The target is a HAD family hydrolase from Chloroflexota, and the chain modelled here may be only one domain of it. HAD enzymes typically use a conserved aspartate in catalysis.

Target sequence: MIKNPRYPVVLFDWGDTVMYDDPTSTVPMVDWPSVRVVEGVADLLTYLKDSGRQMIIATSATVSDEDQVRAALRRAGIDSYFSKIYCFKNTGISKSEAYYRHILKDLNIPASDVLMVGDSFPRDVQAANMAGIYAVWFSEVSDETLKGKLYTTVHSMQELQALFKSWDKK

The starting design is an antibody Fv, a VH paired with a VL. Residues are numbered sequentially along each chain, not by an antibody scheme.

Starting design, VH then VL: VH: EVQLVQSGAEVKKPGASVKVSCEASGYTSTRRPINWVRQATGQGPEWMGWMRLDRDRAGYAQKFQGRVTLTGDTSISTAYMELSSLRSEDTAVYYCARLPSGKGPGGYYGNSLWGRGTLVTVSS VL: DIVMTQSPSILSASVGDRVTITCRASQTIDYDLAWYQQKPAEAPKLLIYKASTLESGVPSRFSGSGSGTEFTLTISSLQPDDFGIYYCQQYYKYPWNFGQGTKVEIK

In silico complex, binder last:
């Protein structure tokens, strides 16, 4: 366990960040023939758990409710890593500055304690940054390497794990 | 220079199948989705589905579910679209394309790139 | 499915005219809208993405505006090379539907 880890609370987008999505589907992911975890996510979640960090799903999913998201995570064997799930159906808010401010208020923590990981730059990076939350743009499908005041880019979960390890060495 | 090179025109009879290929020439990530779009004469383009070669995953417009199969071969950077049970109304130009995405900075996720199209004619 | 409706279907204009094409979505698509130009026997060519951002190499006489459900493509001074068919396309939610097109023709 790491004492006073940087970003003790980590928000994860669900689709195409933790589990591979099919946005053409109108069926909740839990009811698909199979579900797939993004490569390297399981090892990252183990590392973050061992570091004493809290991990939370922050999704804009509208087809799946909270119970269905958790059931999909359970099918993949990664349910127990996530202490909370925020989605459109339990917040009433689409991903925006207001969405992330709602999460901060609900958790009663400062934005400086939170990091958001997601694959959508506008929804997971820009919106989180507007609420003061540091973000990691997870871009498995592009070679772009962008860095800003409140964000950086990774192209794999192994690279993200290396980033957390580098912060934890201090 | 990246290009999408499609297979040549096809003439088919009703009830047959057609398989159109789309090779990405030059360097491109097989992680980038390839979209399939068709266009009948005098009509607007019609989105058919997407394929991500590196994960062997595809998604389909509901209209084509059950008749279209999208596949690929990462070793030759080639995507395939197969349409079965052809009818005369399937006569169209079929395009493979990389389209804008809402996931990248400024809402742009990779450059737009279109193949030149493959004419498929279905007639008795 | 999100339905994209363009107007007008046909637009007759002269070189130098300011032309405006409208695209309406059946539900909000935020800013996830692209505009394409298509010439006979060619694939569509991207002009604008994210409702208002010009693609590299596209002349500045093209501009886009709008958000949510209402979008506009404007050509400030029509040139001979601009005659053709224009399509809008949403990429907010699959299927990524196109509009039915607006033909811009001379005269």

Every structure and every binding outcome below is a computed prediction; nothing here is measured.

In the starting pose, VH does most of the work. Its CDR-H2 arginines sit in an acidic, loop-rich area: R52 pairs with target E140, and R55 pairs with target E39 and E140 while also contacting Y20. R57 packs on Y20 and R36, although R36 carries the same charge. R31 in CDR-H1 lies against E140. In CDR-H3, K103 pairs with target D16 and D119, while P105 and Y109 cover a greasier patch around F121, W137, V141 and L146. VL adds Y94 against target P23 and T24, and D32 paired with R123. This is the first baseline.

Against the target, VH Y109→E makes for a worse binder, by prediction. Y109 sits in CDR-H3 and packs on target W137 and V141. With glutamate there, the model no longer settles on a confident placement, so no new contacts can be read. A likely reason is that a charged side chain suits this hydrophobic spot poorly. The baseline keeps Y109.

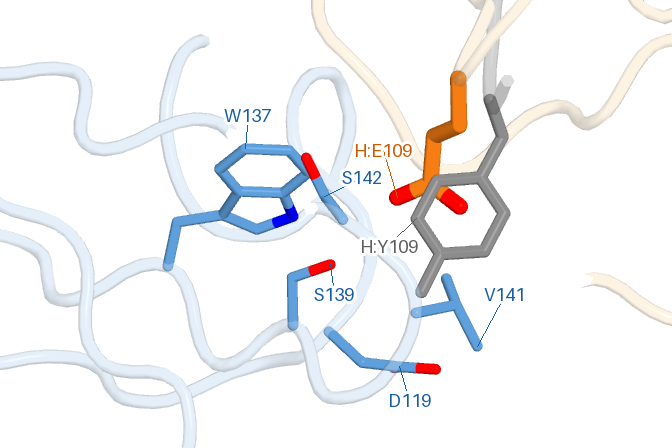
VH Y109→E, with the old side chain in gray, the new one in orange and target residues, including W137 and V141, in blue. Only one of the repeated predictions is pictured each time, with dashes for its possible hydrogen bonds; a bond that most other predictions lack is treated as absent in the text.

In this model, VH K103→F renders the binder far less sticky toward the target. K103, in CDR-H3, makes salt bridges to target D16 and D119, packs on D119 and S120, and shares a backbone-to-backbone hydrogen bond with F121. The phenylalanine variant has no reliable pose. Phenylalanine has no charge to offer the two aspartates, which probably accounts for much of the loss. K103 stays.

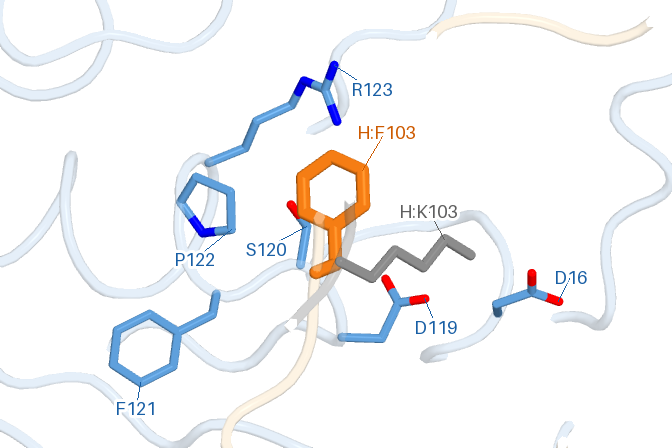
VH K103→F, laid onto the earlier design's pose, near target D16, D119, S120 and F121.

With VH A58→T applied, binding to the target is presumably enhanced. Position 58 is in CDR-H2, and both alanine and threonine only graze target D22. The visible change is next door: R57 no longer packs on target R36, and the close approach of those two positive charges is gone. Relief of that repulsion may contribute, though the contacts at 58 itself explain little. T58 is carried forward into the new baseline.

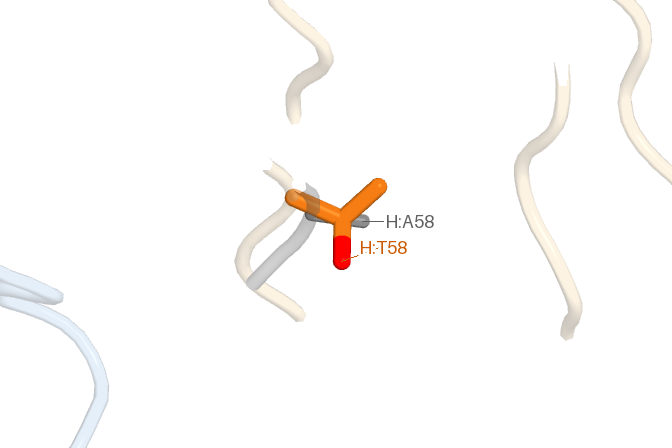
VH A58→T in CDR-H2, with no target residue close enough to be drawn.

Mutant VH P105→L with VL Y94→R; the predicted target binding is greatly diminished. In the baseline, P105 packs on target F121, W137 and L146, while Y94, in CDR-L3, packs on P23 and T24. Neither new side chain has a trustworthy position. Arginine puts a charge where an aromatic ring had covered a proline and a threonine, which may hurt, but the two replacements arrive together and the loss can't be divided between them. Both are dropped.

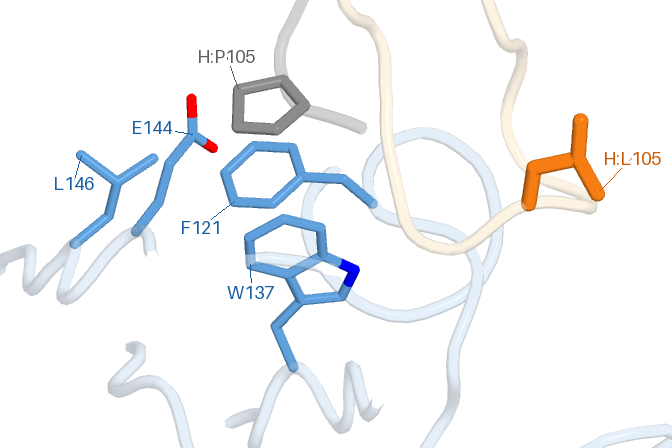
VH P105→L, laid onto the earlier design's pose, near target F121, W137, E144 and L146.

The variant with VH R31→Y and D56→N shows much poorer predicted binding. R31, in CDR-H1, now pairs with target D143, packs on E140 and hydrogen-bonds to E140's backbone. D56, in CDR-H2, only brushes R36. Both replacements remove a charge that faces an opposite one on the target, a plausible reason for the loss. With no confident pose for the variant, and no separate test of either change, their shares stay unknown. The baseline is unchanged.

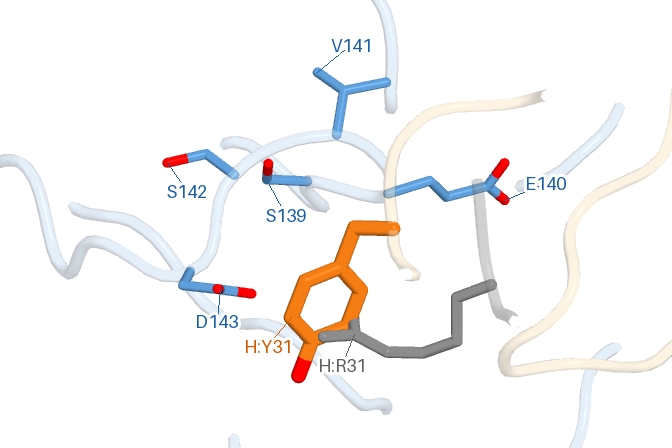
VH R31→Y in CDR-H1, near target E140, V141 and D143.

Model says VH S101→D with G104→L strengthens the interface with the target. Both positions are in CDR-H3. Residue 101 has no steady target contact as serine or as aspartate. G104 merely skims F121, P122 and W137, whereas L104 packs on W137. Nearby, P33 gains contact with target V141 as Y109 gives it up. Leucine's added hydrophobic surface is the likelier contributor, but no variant separates the pair. D101 and L104 both enter the new baseline.

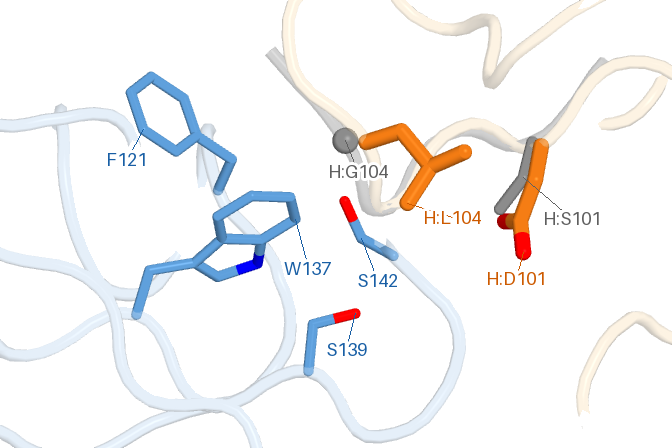
VH G104→L and S101→D in CDR-H3, near target F121, W137, S139 and S142.

Against the target, VH P33→G makes for a worse binder, as predicted. P33, in CDR-H1, packs on target V141; glycine, with no side chain, has no steady contact. R31 moves onto V141 and VL D32 pairs with R123, but W47 loses T24, R55 loses its packing on E39, and P105 loses L146. The missing side chain at 33 is a reasonable cause. P33 stays in the baseline.

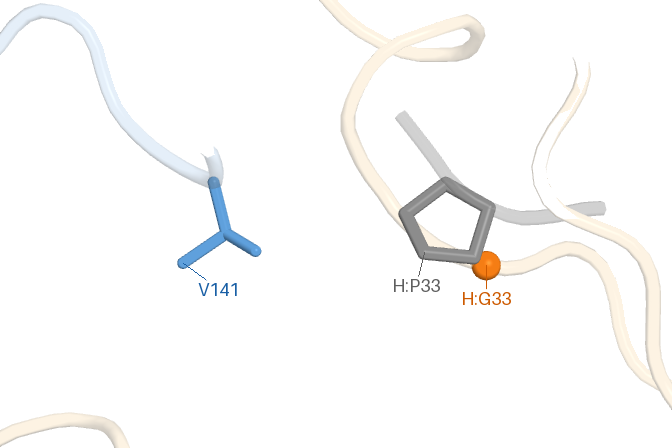
VH P33→G in CDR-H1, near target V141.

In this model, VH L104→Y with Y109→L renders the binder no more or less sticky toward the target. Y104 packs on target W137, just as L104 does. At 109, tyrosine grazes E144, while leucine grazes V141 and S142. Both new residues can still offer hydrophobic surface, which may be why the pair is tolerated. With no gain to bank, the baseline keeps L104 and Y109.

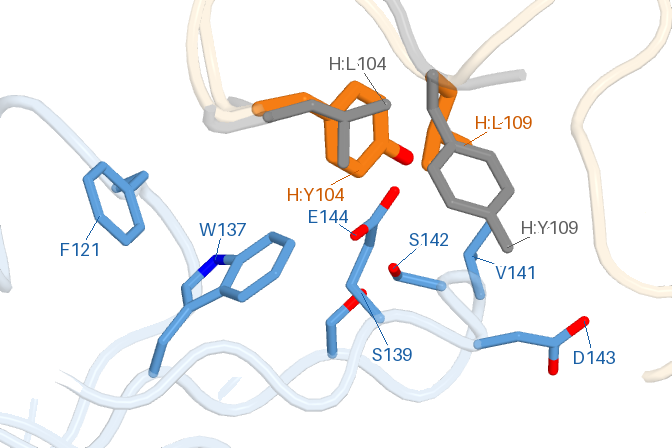
VH L104→Y and Y109→L in CDR-H3, near target W137, V141, S142 and E144.

With VH R55→F and T58→Y applied, binding to the target is presumably reduced. R55 is a hub of CDR-H2: it pairs with target E39 and E140, packs on Y20 and E39, hydrogen-bonds to Y20, and uses its own backbone to hydrogen-bond to R36. F55 has no steady contact at all. Position 58 grazes D22 before and after. Losing the positive charge at 55 is the likelier problem, though the replacements aren't tested apart. Neither is kept.

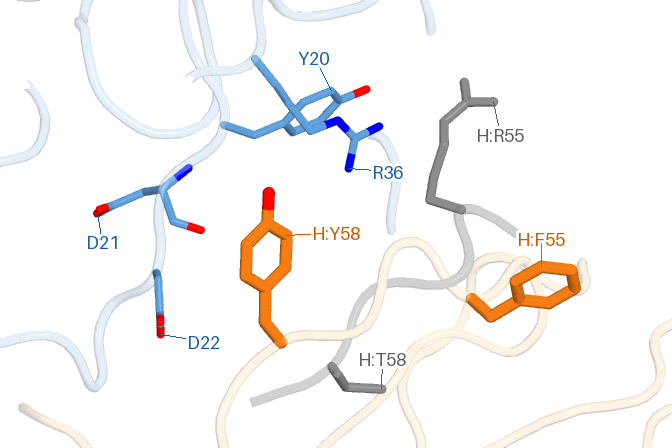
VH R55→F and T58→Y in CDR-H2, with the old binder laid onto the new pose, near target Y20, D21, D22 and R36.

Mutant VH P33→Y with G102→P; the target binding is enhanced, according to the prediction. Y33 still packs on target V141, and residue 102, in CDR-H3, touches P122 only lightly either way. The new contacts are elsewhere: R32 forms a salt bridge with D143, and the side chain of Q62 hydrogen-bonds to the backbone of T24. Tyrosine's larger surface may help at 33, but the two changes can't be separated. Y33 and P102 join the baseline.

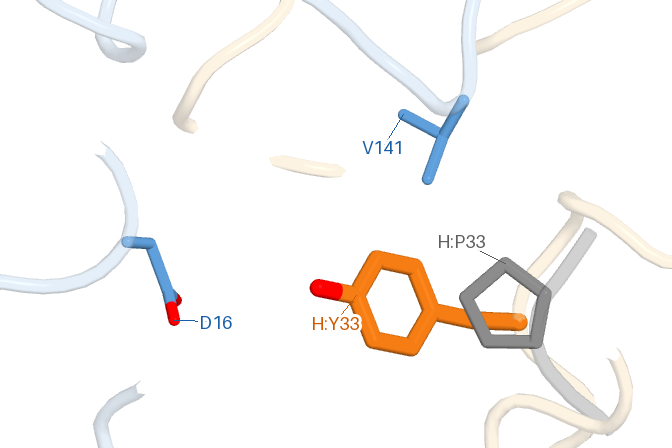
VH P33→Y in CDR-H1, near target D16 and V141.

The VH D54→L variant shows unchanged predicted binding. D54, in CDR-H2, has no steady target contact, and L54 only grazes E140. R52 gains a side-chain hydrogen bond to E140's backbone, without visible benefit to the outcome. With little contact at 54 to begin with, there is probably little to lose. D54 remains.

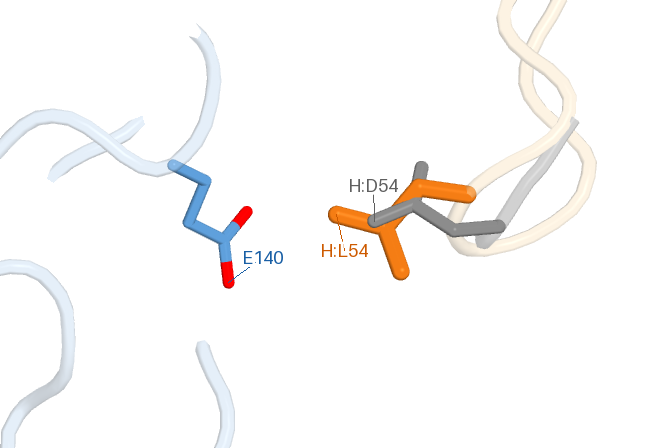
VH D54→L in CDR-H2, near target E140.

Model says VH G106→L with N111→D greatly weakens the interface with the target. Neither CDR-H3 position has a steady target contact, before or after. The changes are indirect: R31 loses its hydrogen bond to E140's backbone, R32 loses D143, and Y33 loses V141, while R52 gains a hydrogen bond to E140's backbone and Y108 packs on E144. The lost CDR-H1 contacts fit a weaker interface, but how these replacements cause them is unclear, as is each one's share. The baseline stands.

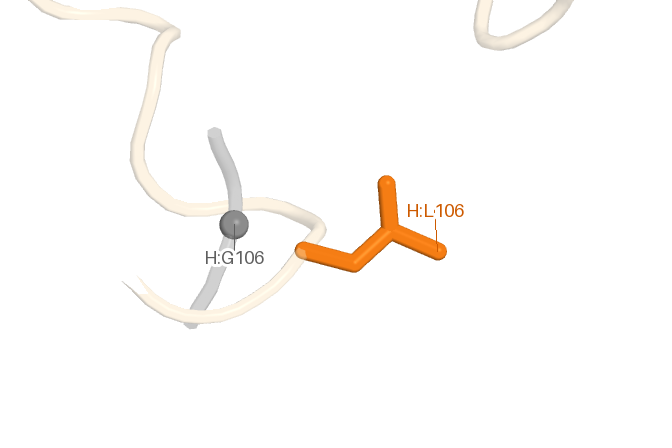
VH G106→L in CDR-H3, with no target residue close enough to be drawn.

Against the target, VH L53→I makes for an essentially unchanged binder, by prediction. Residue 53, in CDR-H2, has no steady target contact as either leucine or isoleucine. T28 picks up packing on D143, with no evident effect. The two side chains are similar in size and equally nonpolar, so a flat result is unsurprising. L53 stays.

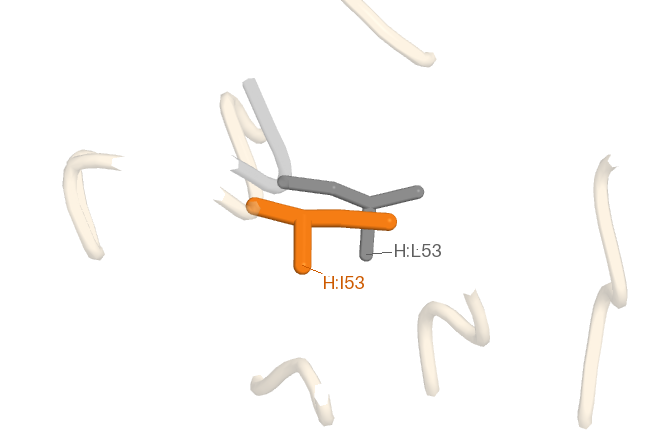
VH L53→I in CDR-H2, with no target residue close enough to be drawn.

In this model, VL Y94→V renders the binder less sticky toward the target. Valine still packs on target P23 and T24, so the contact survives in name, but it is smaller than tyrosine and lacks the aromatic ring. That may make the packing poorer. Across the interface, W50 gains P23 and Y108 gains E144, while R32 loses its salt bridge with D143 and Y33 loses V141. Y94 is retained.

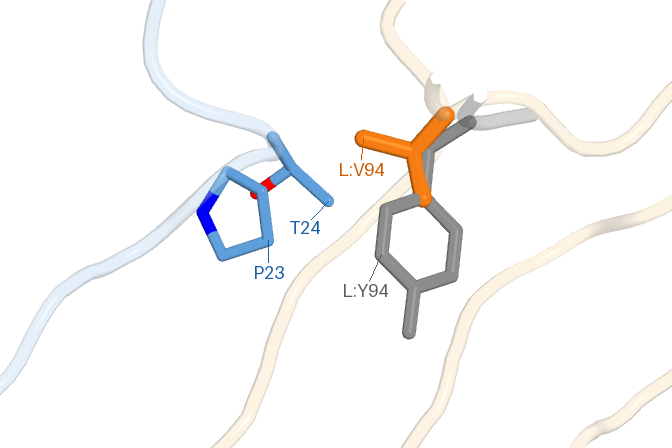
VL Y94→V in CDR-L3, near target P23 and T24.

With VH G106→L applied on its own, binding to the target is presumably reduced. Again, residue 106 makes no steady target contact in either form. Q62 loses its hydrogen bond to T24's backbone, and Y108 gains packing on E144. This isolates the leucine as harmful by itself; it may disturb the shape of CDR-H3, but the contacts don't establish that. The earlier pairing with N111→D fares worse still, so aspartate at 111 may add to the damage, though it is never tested alone. G106 stays.

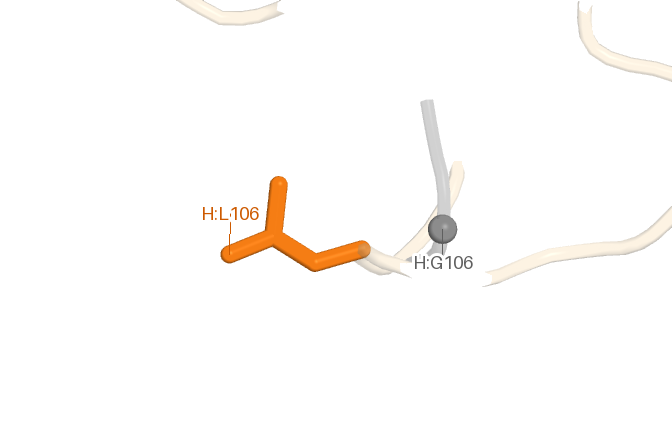
VH G106→L alone in CDR-H3, with no target residue close enough to be drawn.

The overall best is therefore the baseline set by P33→Y with G102→P. It differs from the start at five VH positions, Y33, T58, D101, P102 and L104, and its VL is untouched.

Best design, VH then VL: VH: EVQLVQSGAEVKKPGASVKVSCEASGYTSTRRYINWVRQATGQGPEWMGWMRLDRDRTGYAQKFQGRVTLTGDTSISTAYMELSSLRSEDTAVYYCARLPDPKLPGGYYGNSLWGRGTLVTVSS VL: DIVMTQSPSILSASVGDRVTITCRASQTIDYDLAWYQQKPAEAPKLLIYKASTLESGVPSRFSGSGSGTEFTLTISSLQPDDFGIYYCQQYYKYPWNFGQGTKVEIK

It is predicted to bind far better than the starting design, with a confident interface. R57, once crowded against target R36, now pairs with D16 and hydrogen-bonds to D21's backbone through its side chain.

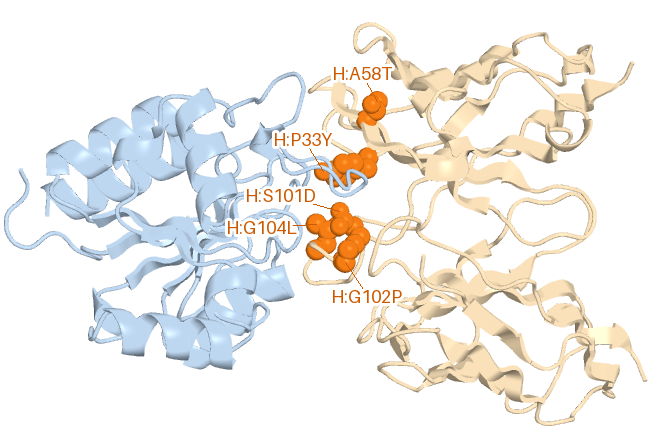
The whole final complex, with the target in pale blue, the binder in pale orange and the side chains that differ from the start as orange spheres.

Taken together, the predictions favor a binder that matches this target's acidic loops with positive charge. K103 is the clearest case: it faces D16 and D119, and phenylalanine there is heavily penalized. Arginines at VH 31 and 55 look similarly valuable beside E39, E140 and D143, though each is replaced only alongside another residue. R32, R52 and R57 make fitting charged contacts too, but are never varied.

Around W137 and V141, the predictions favor hydrophobic or aromatic side chains. Position 104 accepts leucine or tyrosine, and 109 accepts tyrosine or leucine, at least when the two are swapped together; glutamate at 109 is best avoided. Position 33 needs a side chain: glycine is worse than proline, and tyrosine does well in company with P102. P105 is worth keeping, with the caution that its only replacement comes paired with a change at VL 94.

On VL, tyrosine at 94 is favored against P23 and T24. Valine alone is worse, and arginine appears only in a pair that fares very badly. Threonine at VH 58 helps, while tyrosine there is seen only beside the loss of R55.

Positions 53 and 54 tolerate change, so they offer little leverage. Lack of contact isn't a licence to mutate, however: G106 touches nothing on the target, yet leucine there is predicted to cost binding.